# Side-chain replacements in a minibinder against a bacterial isochorismatase-like protein

An exposed β-strand offers a binder a row of backbone hydrogen bonds, but water can satisfy the same groups, and one backbone is chemically much like another. A binder must therefore also suit the surrounding mixture of nonpolar, polar and charged side chains. This was the problem posed by the N-terminal strand of the target, a bacterial isochorismatase-like domain-containing protein.

Target sequence: MSLEFEGSYIDESALIIMHYQADVFAILFGEQPSPLLDKCNDLIRRWRVTGRPVLFPNFFLGGNYQHASQNNRLISSIVPSGYFRNSRPVKGLAIEPNDVFYECPRASVFYGNTLDADLRSRGITTLVMAGISTTGVVLSSITWASDADYDVRLVRDCCYDPDQAAHEALFRTGFGGRVQVV

Starting minibinder, 69 residues: SRYRPLRVTFKVTDDAGRVTIVTGILFTEADADAFVAHLARTTDLSREALEEILRIAKAFVRKERRAMQ

Computed backbone of the complex, before any changes:
């Protein structure tokens, strides 16, 4: 007889992996391998052991930019780049065939899709979040989630921003008491 | 949240290579007793396996609740 044991806490929680997508990695790292992806994959694999959901909201402006707007300063600045006409995950992300993806036409992952409604219907009250960039999707999404009465936990090692000073400032003071850093 | 329940999962492989996987939700050490009593009624796990499951489950609850103090 042999016996293997696994023990963990249960929360009504989901892991939210934001903008780990091909276009983001192409902009930031080109063809270079990234330790950020390895860290995120370790997080995803460990999370799956808990049996709780993992969700992948990705930035998407439409194949013809039909979700873009001239009124939006940031969104209109992206259109000339040609990026975000698809929402494909980055190559090598630890996804599985039945994983749930969301298309997000704006920086907050809760805008323009059913993510919030789906989380509520599942009884999810705690969000464990990671994303790229810290000043973009992370900032927008965690402030929305905090105001929407989610318990927000932010995985620092799986958040990245090319502006390292802004990234550090947000974690130091900018996020405030809105999140638990893990 | 007031307190968080613990999930325990045991994979038991007998001498014939048969695998039994069982999962329980525990708040207290007494829940470990109830869990093992349930397993005794609903599985063909050996007495040795059930006793080891109980010992590990109680130790896990005790350790995790002490860490919260």
């Amino acid at each position: 007889m042999s016996l293997e044991f696994e023990g963990s806490y249960i929360d009504e929680s989901a892991l939210i992996i934001m903008h780990y997508q091909a276009d983001v990695f192409a902009i930031l790292f080109g063809e270079q391998p990234s330790p950020l992806l390895d860290k995120c994959n370790d997080l995803i694999r460990r999370w799956r052991v808990t049996g709780r959901p993992v969700l992948f909201p990705n930035f998407f402006l439409g194949g013809n930019y039909q979700h873009a707007s001239q009124n939006n300063r940031l969104i209109s600045s992206i259109v000339p780049s040609g990026y975000f006409r698809n929402s494909r995950p980055v190559k090598g992300l630890a996804i599985e065939p039945n994983d749930v993806f969301y298309e997000c036409p704006r920086a907050s992952v809760f805008y323009g899709n059913t993510l919030d409604a789906d989380l509520r219907s599942r009884g999810i009250t705690t969000l464990v979040m990671a994303g790229i960039s810290t000043t973009g999707v992370v900032l927008s999404s965690i402030t929305w989630a905090s105001d929407a009465d989610y318990d927000v936990r932010l995985v620092r090692d799986c958040c990245y921003d090319p502006d390292q000073a802004a990234h550090e400032a947000l974690f130091r003071t900018g996020f405030g008491g809105r999140v638990q850093v893990v | 949240s007031r307190y968080r329940p613990l999930r325990v999962t045991f994979k038991v492989t007998d001498d014939a290579g048969r695998v039994t996987i069982v999962t329980g939700i525990l708040f207290t050490e007494a829940d470990a007793d109830a869990f093992v009593a349930h397993l005794a009624r609903t599985t063909d796990l050996s007495r040795e396996a059930l006793e080891e499951i109980l010992r590990i489950a109680k130790a896990f609850v005790r350790k995790e609740r002490r860490a919260m103090q």

All structures and binding outcomes described here were predicted by computer, and none was measured.

In the starting model, the binder's first strand and the loop before it ran antiparallel to the target strand, pairing with target Ser2, Glu4, Glu6, Ser8 and Ile10. The binder's second helix lay over target Leu3, Phe5 and Tyr9. Each trial made replacements in the best design so far and was compared with that design.

## The first and second strands

Trial 1 combined Arg7Glu and Thr13Ala, and much tighter binding was computed. Both positions lay in the binder's first strand and kept their backbone hydrogen bonds, to target Ser8 and Ser2 respectively. Like the arginine before it, Glu7 rested against target Ile10, but it also formed a salt bridge with target Arg153. Binder Tyr3 gained contact with target Val49, and binder Pro5 with target Trp47 and Thr50, while the second helix loosened its hold on target Tyr9.

Reversing a positive charge near a target arginine was a plausible source of the gain, although neither replacement was tested alone. Both were carried forward.

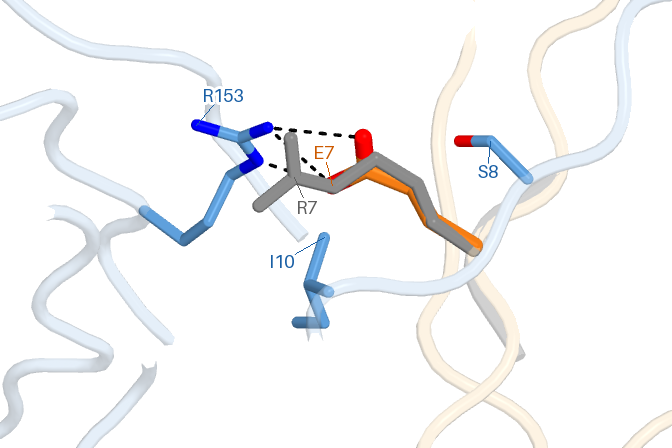
Arg7Glu with target Ser8, Ile10 and Arg153 in blue, the old side chain in gray and the new in orange, with the old binder superposed on the new pose. Each close-up shows one of several predicted models, with close polar atoms joined by dashes; some don't hold up in repeat predictions, and the text doesn't count them.

In trial 2, the Ile25Thr variant was predicted to perform far worse than the best design so far. From the binder's second strand, Ile25 had nestled among target Ile10, Val128, Arg153 and Val182. Threonine only grazed Ile10, and the hydrogen bond from binder Thr23 to target Gln180 also disappeared. The smaller, more polar side chain probably left this largely hydrophobic patch poorly covered. Ile25 was retained.

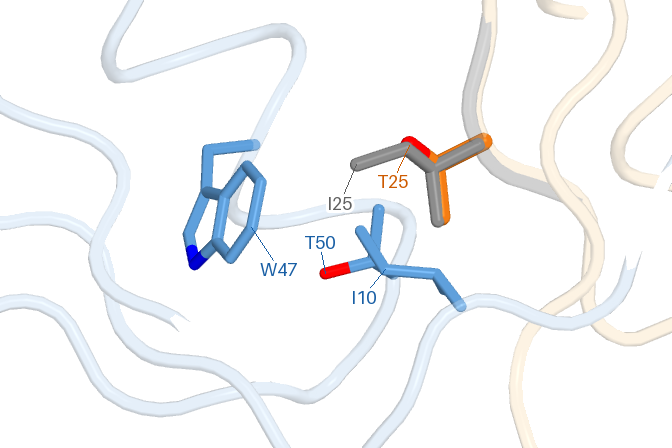
Ile25Thr with target Ile10, Trp47 and Thr50, the old binder superposed on the new pose.

The computed verdict on trial 3, Phe10Trp with Ile25Tyr, was greatly reduced binding. Binder Phe10, in the first strand, had lain against target Leu3 and Phe5, while Ile25 had filled the patch around target Val128. The variant could not be placed reliably on the target, so there were no new contacts to interpret. Either larger ring may have crowded its site, and neither was kept.

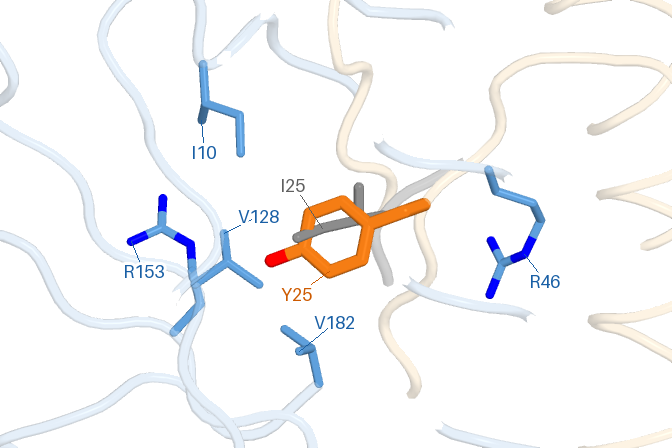
Ile25Tyr with target Ile10, Arg46, Val128, Arg153 and Val182.

## The strands and the second helix

For Phe10Val with Ile56Pro, in trial 4, the calculation gave much weaker binding. Binder Val10 still touched target Leu3 and Phe5, and Pro56 in the binder's second helix still met Phe5, as isoleucine had. The losses appeared elsewhere: binder Glu7, Val8 and Glu48 lost their packing against target Ile10, Phe5 and Met1, respectively.

Valine offers less surface than phenylalanine, and proline within a helix removes a backbone hydrogen bond, so either could have disturbed the fit. The pair was discarded.

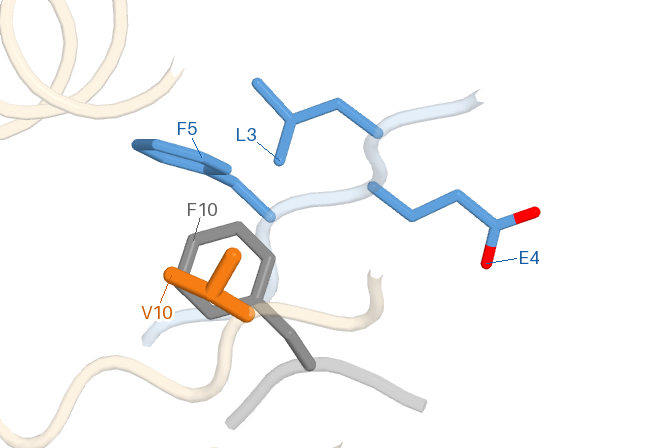
Phe10Val with target Leu3, Glu4 and Phe5.

Trial 5 introduced Glu7Ser and Glu64Leu, and the modelled variant fared far worse than the best design so far. Binder Ser7 kept the backbone pairing with target Ser8, but made only a hydrogen bond to target Arg153 in place of the salt bridge and no longer lay against target Ile10. In the second helix, binder Leu64 remained on target Tyr9, with a backbone hydrogen bond replacing that of the glutamate side chain.

The result was consistent with a useful charge pair at position 7, although the leucine may also have contributed. Neither replacement was adopted.

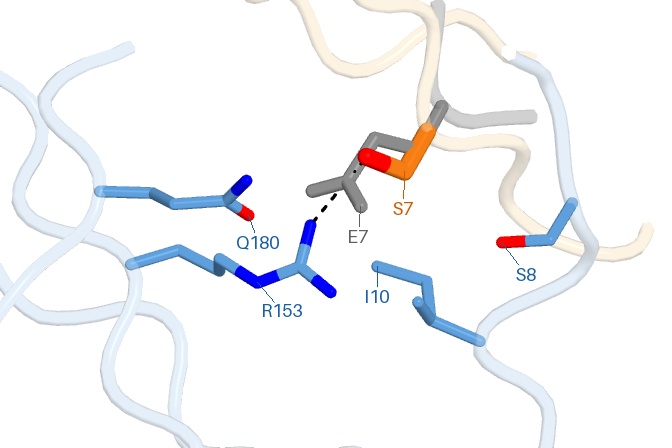
Glu7Ser with target Ser8, Ile10, Arg153 and Gln180.

The predicted verdict on Thr23Ile, in trial 6, was reduced binding. At this second-strand position both residues touched target Gln180 and Val182, but only threonine could hydrogen-bond to Gln180 through its side chain. The extra nonpolar surface apparently did not repay the loss of the hydroxyl, and Thr23 stayed.

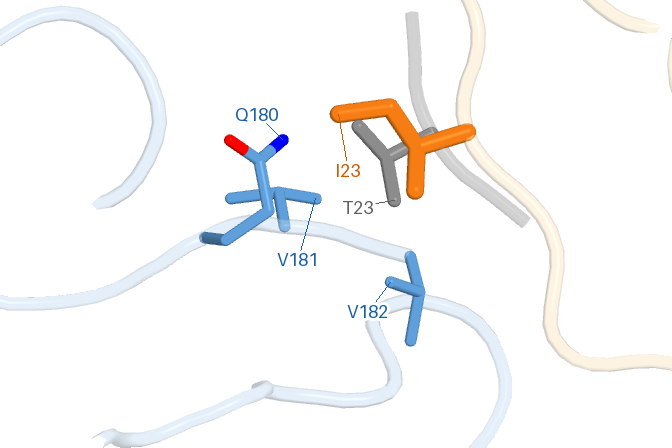
Thr23Ile with target Gln180, Val181 and Val182.

Essentially unaltered binding was computed for Thr9Arg in trial 7. Before and after, this first-strand residue engaged target Glu6 through backbone hydrogen bonding alone. The arginine formed no salt bridge with that glutamate, which may explain why the opposite charge brought no benefit. Thr9 was retained.

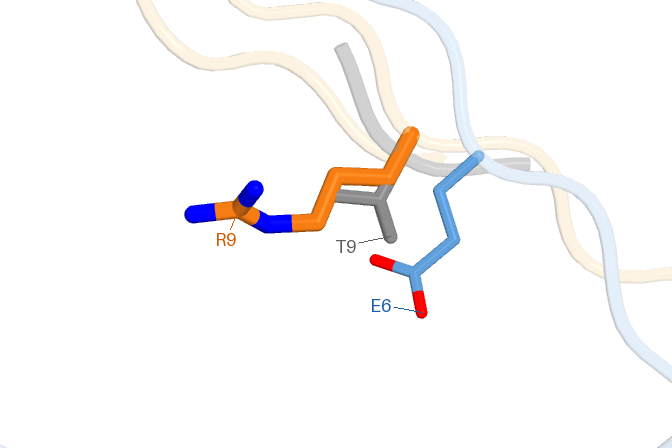
Thr9Arg with target Glu6.

## The second helix and the N-terminal loop

In trial 8, the Met68Glu variant was predicted to outperform the best design so far. Near the end of the binder's second helix, methionine and glutamate alike only brushed target Tyr9. The contact that appeared, between binder Phe27 and target Val49, lay elsewhere, so the local contacts did not explain the gain. Glutamate may simply have suited an exposed helical position better. Met68Glu was carried forward.

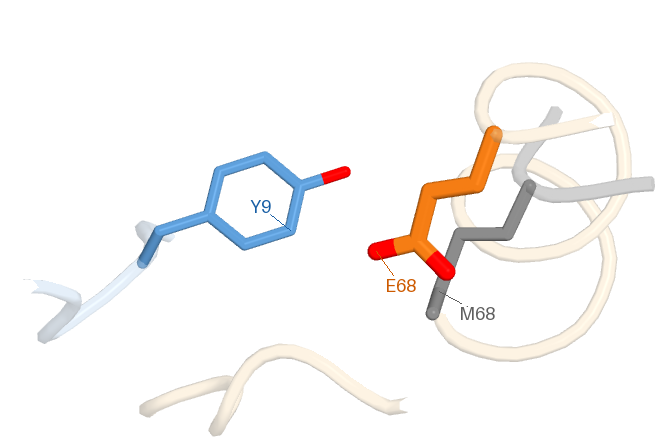
Met68Glu with target Tyr9.

For Tyr3Phe, in trial 9, the modelled verdict was essentially unchanged binding. Either ring in the binder's N-terminal loop rested on target Val49, suggesting that the tyrosine hydroxyl contributed little. Tyr3 was kept.

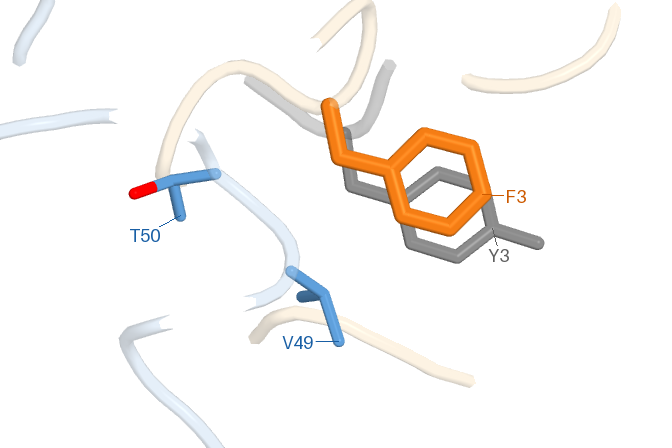
Tyr3Phe with target Val49 and Thr50.

Trial 10 made the replacement Glu64Lys, for which tighter binding was computed. Binder Glu64 had both lain against target Tyr9 and hydrogen-bonded to it. Lysine preserved the packing, and the hydrogen bond passed to binder Glu68, one helical turn along.

Lysine and glutamate at this spacing can stabilize a helix, whereas two glutamates repel, so Lys64 may have helped to position Glu68. A positive charge may also have suited the acidic target strand. Glu64Lys was carried forward.

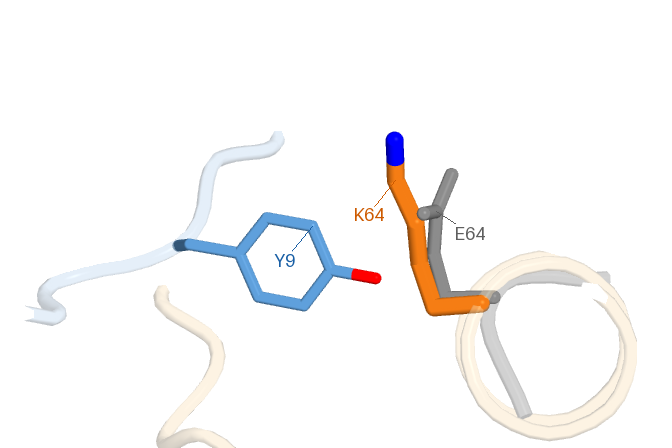
Glu64Lys with target Tyr9.

## The two ends of the strand pairing

The Ala13Ser variant of trial 11 was predicted to perform on par with the best design so far. At the far end of the binder's first strand, serine made the same backbone hydrogen bond to target Ser2 as alanine, and its hydroxyl found no partner on the target. Ala13 remained.

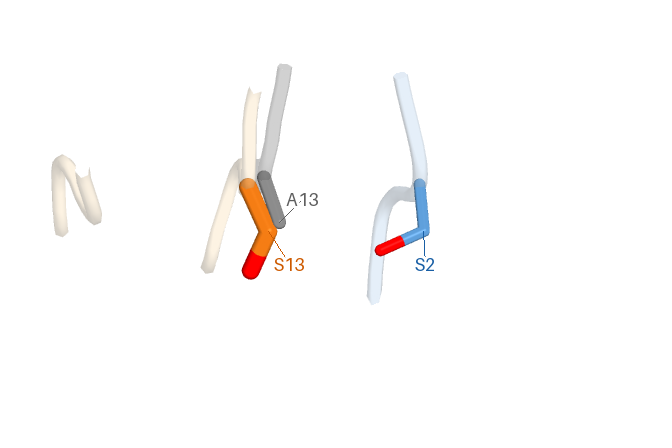
Ala13Ser with target Ser2.

The computed verdict on Tyr3Glu, in trial 12, was reduced binding. Glutamate still touched target Val49 but lacked the backbone hydrogen bond that binder Tyr3 had by then formed with it. Binder Phe27 also lost contact with Val49, although binder Phe60 gained one with target Ser8. Since phenylalanine had been tolerated at position 3, an aromatic ring probably seated the loop on this nonpolar residue better than a carboxylate could. The replacement was dropped.

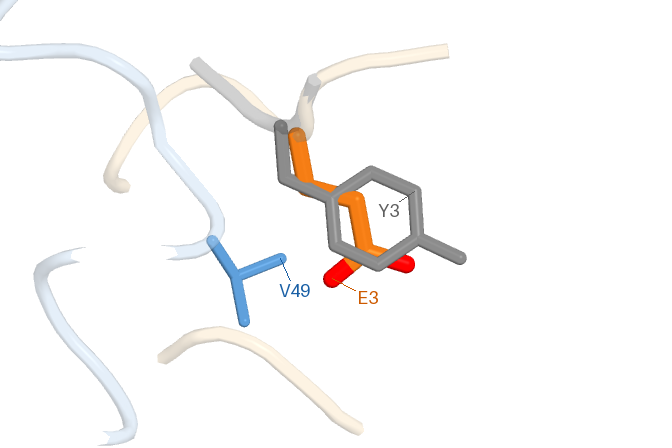
Tyr3Glu with target Val49.

For Pro5Asp, in trial 13, much weaker binding was calculated. Just ahead of the first strand, binder Pro5 had been tucked among target Ile10, Trp47, Thr50 and Arg52. Aspartate kept the backbone pairing with Ile10 and added a hydrogen bond to target Ser13 and a salt bridge to Arg52, but gave up Trp47 and Thr50. Binder Tyr3 came away from target Val49, and binder Thr23 lost its hydrogen bond to target Gln180.

New contacts elsewhere, including a salt bridge from binder Arg41 to target Asp42, did not compensate. Proline probably both stiffened the loop and filled a partly nonpolar recess, where a carboxylate would pay heavily for shedding water. Pro5 was retained.

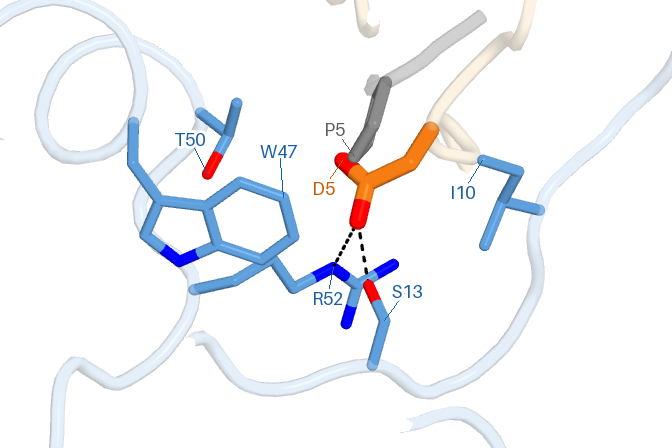
Pro5Asp with target Ile10, Ser13, Trp47, Thr50 and Arg52.

In trial 14, the Ala13Gly variant did far worse in the prediction than the best design so far. Binder Ala13 had paired with the backbone of target Ser2, whereas with glycine no dependable arrangement of the complex emerged. Threonine, alanine and serine had all supported this pairing, so the flexibility of glycine may have frayed the strand, though no contacts were available to confirm it. Ala13 was kept.

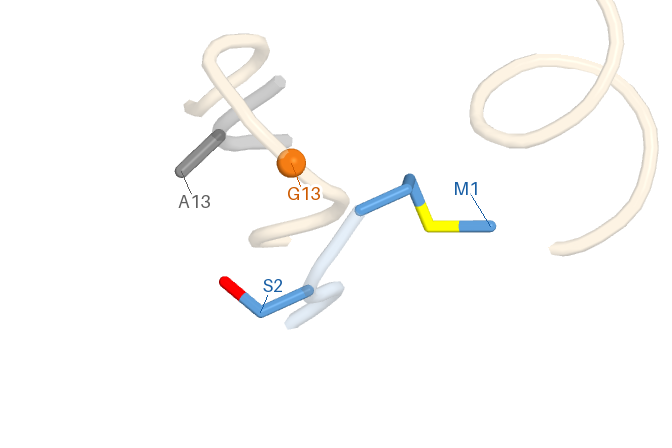
Ala13Gly with target Met1 and Ser2, the variant superposed on the earlier design's pose.

## The helix face and the interface rim

Trial 15 combined Leu6Ile and Phe60Tyr, and the predicted verdict was little change in binding. In the first strand, binder Ile6 met target Tyr9 as leucine had. In the second helix, binder Tyr60 kept the ring contacts with target Phe5 and Gly7 and added hydrogen bonds to the backbone of target Gly7 and Ser8. Meanwhile, binder Pro5 lost contact with target Trp47. Gains and losses may have cancelled, or the new bonds may have been worth little more than bonds to water. Neither replacement was carried forward.

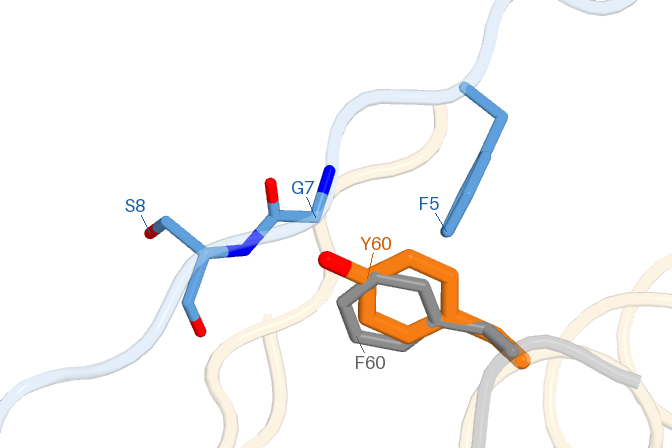
Phe60Tyr with target Phe5, Gly7 and Ser8.

Binding was computed to be about the same for Arg2His in trial 16. In the binder's N-terminal loop, arginine had touched target Thr50, and histidine extended this contact to target Val49 and Gly51. A broader footprint so near the chain end apparently added little, and Arg2 stayed.

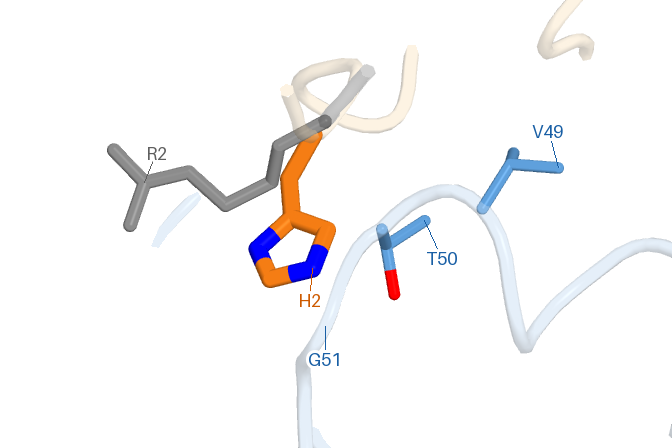
Arg2His with target Val49, Thr50 and Gly51.

With Ile56Tyr and Phe60His, the variant in trial 17 was predicted to fall far below the best design so far. Both original residues had pressed on target Phe5 from the binder's second helix. Tyr56 lay against target Leu3 instead, and binder Glu52 lost its own contact with that leucine. Binder His60 still reached target Phe5 and Gly7, but with a smaller, more polar ring. Poorer hydrophobic cover of Phe5 was a likely cause, though the effects of the two replacements could not be separated. Both were discarded.

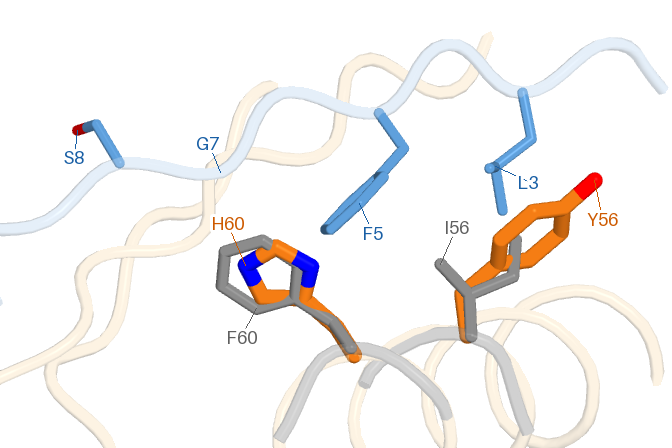
Phe60His and Ile56Tyr with target Leu3, Phe5, Gly7 and Ser8.

The modelled verdict on Glu48Met, in trial 18, was essentially unchanged binding. From the binder's second helix, both side chains rested against target Met1. A more hydrophobic partner may have offered little to a terminal residue that was probably exposed and mobile. Glu48 was retained.

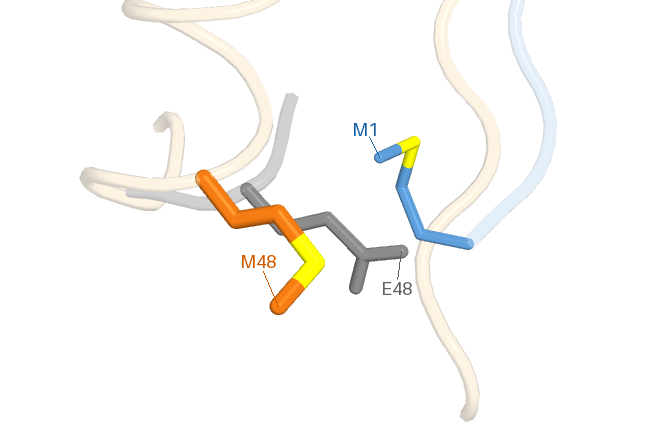
Glu48Met with target Met1.

## The interface as a whole

The best design overall came from trial 10 and carried Arg7Glu, Thr13Ala, Glu64Lys and Met68Glu. It was predicted to bind far better than the starting design, and its interface was modelled with confidence.

Final sequence: SRYRPLEVTFKVADDAGRVTIVTGILFTEADADAFVAHLARTTDLSREALEEILRIAKAFVRKKRRAEQ

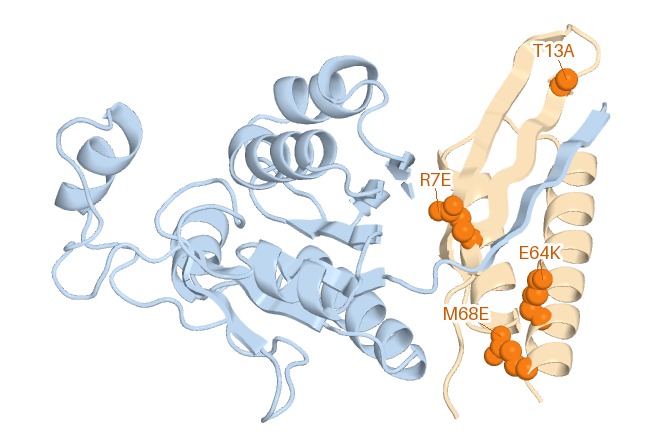
The whole final complex, with the target in pale blue, the binder in pale orange and the side chains that differ from the start as orange spheres.

The predictions favored a binder that paired with the target strand through the backbone of positions 5, 7, 9, 11 and 13 and flanked this pairing with closely fitted hydrophobic side chains. On one side, binder Phe10, Ile56 and Phe60 covered target Phe5, although they were only ever replaced in pairs of changes. On the other, binder Ile25 filled the patch of target Ile10, Val128 and Val182, binder Pro5 sat by target Trp47 and Thr50, and an aromatic ring at binder position 3 covered target Val49.

Among the binder's polar residues, the predictions favored threonine at 23 facing target Gln180, lysine at 64 with glutamate at 68 beside target Tyr9, and probably glutamate at 7 opposite target Arg153. Alanine or serine sufficed at position 13, while positions 2, 9 and 48 tolerated the replacements tried without benefiting.

They disfavored glycine at binder position 13, acidic residues at 3 and 5, a smaller polar residue at 25 and loss of the hydroxyl at 23. On the less direct evidence of paired replacements, they also argued against larger rings at 10, 25 and 56 and against proline within the second helix. Additional hydrogen bonds and salt bridges brought no predicted gain in the variants where binder Pro5 or its nonpolar packing was sacrificed.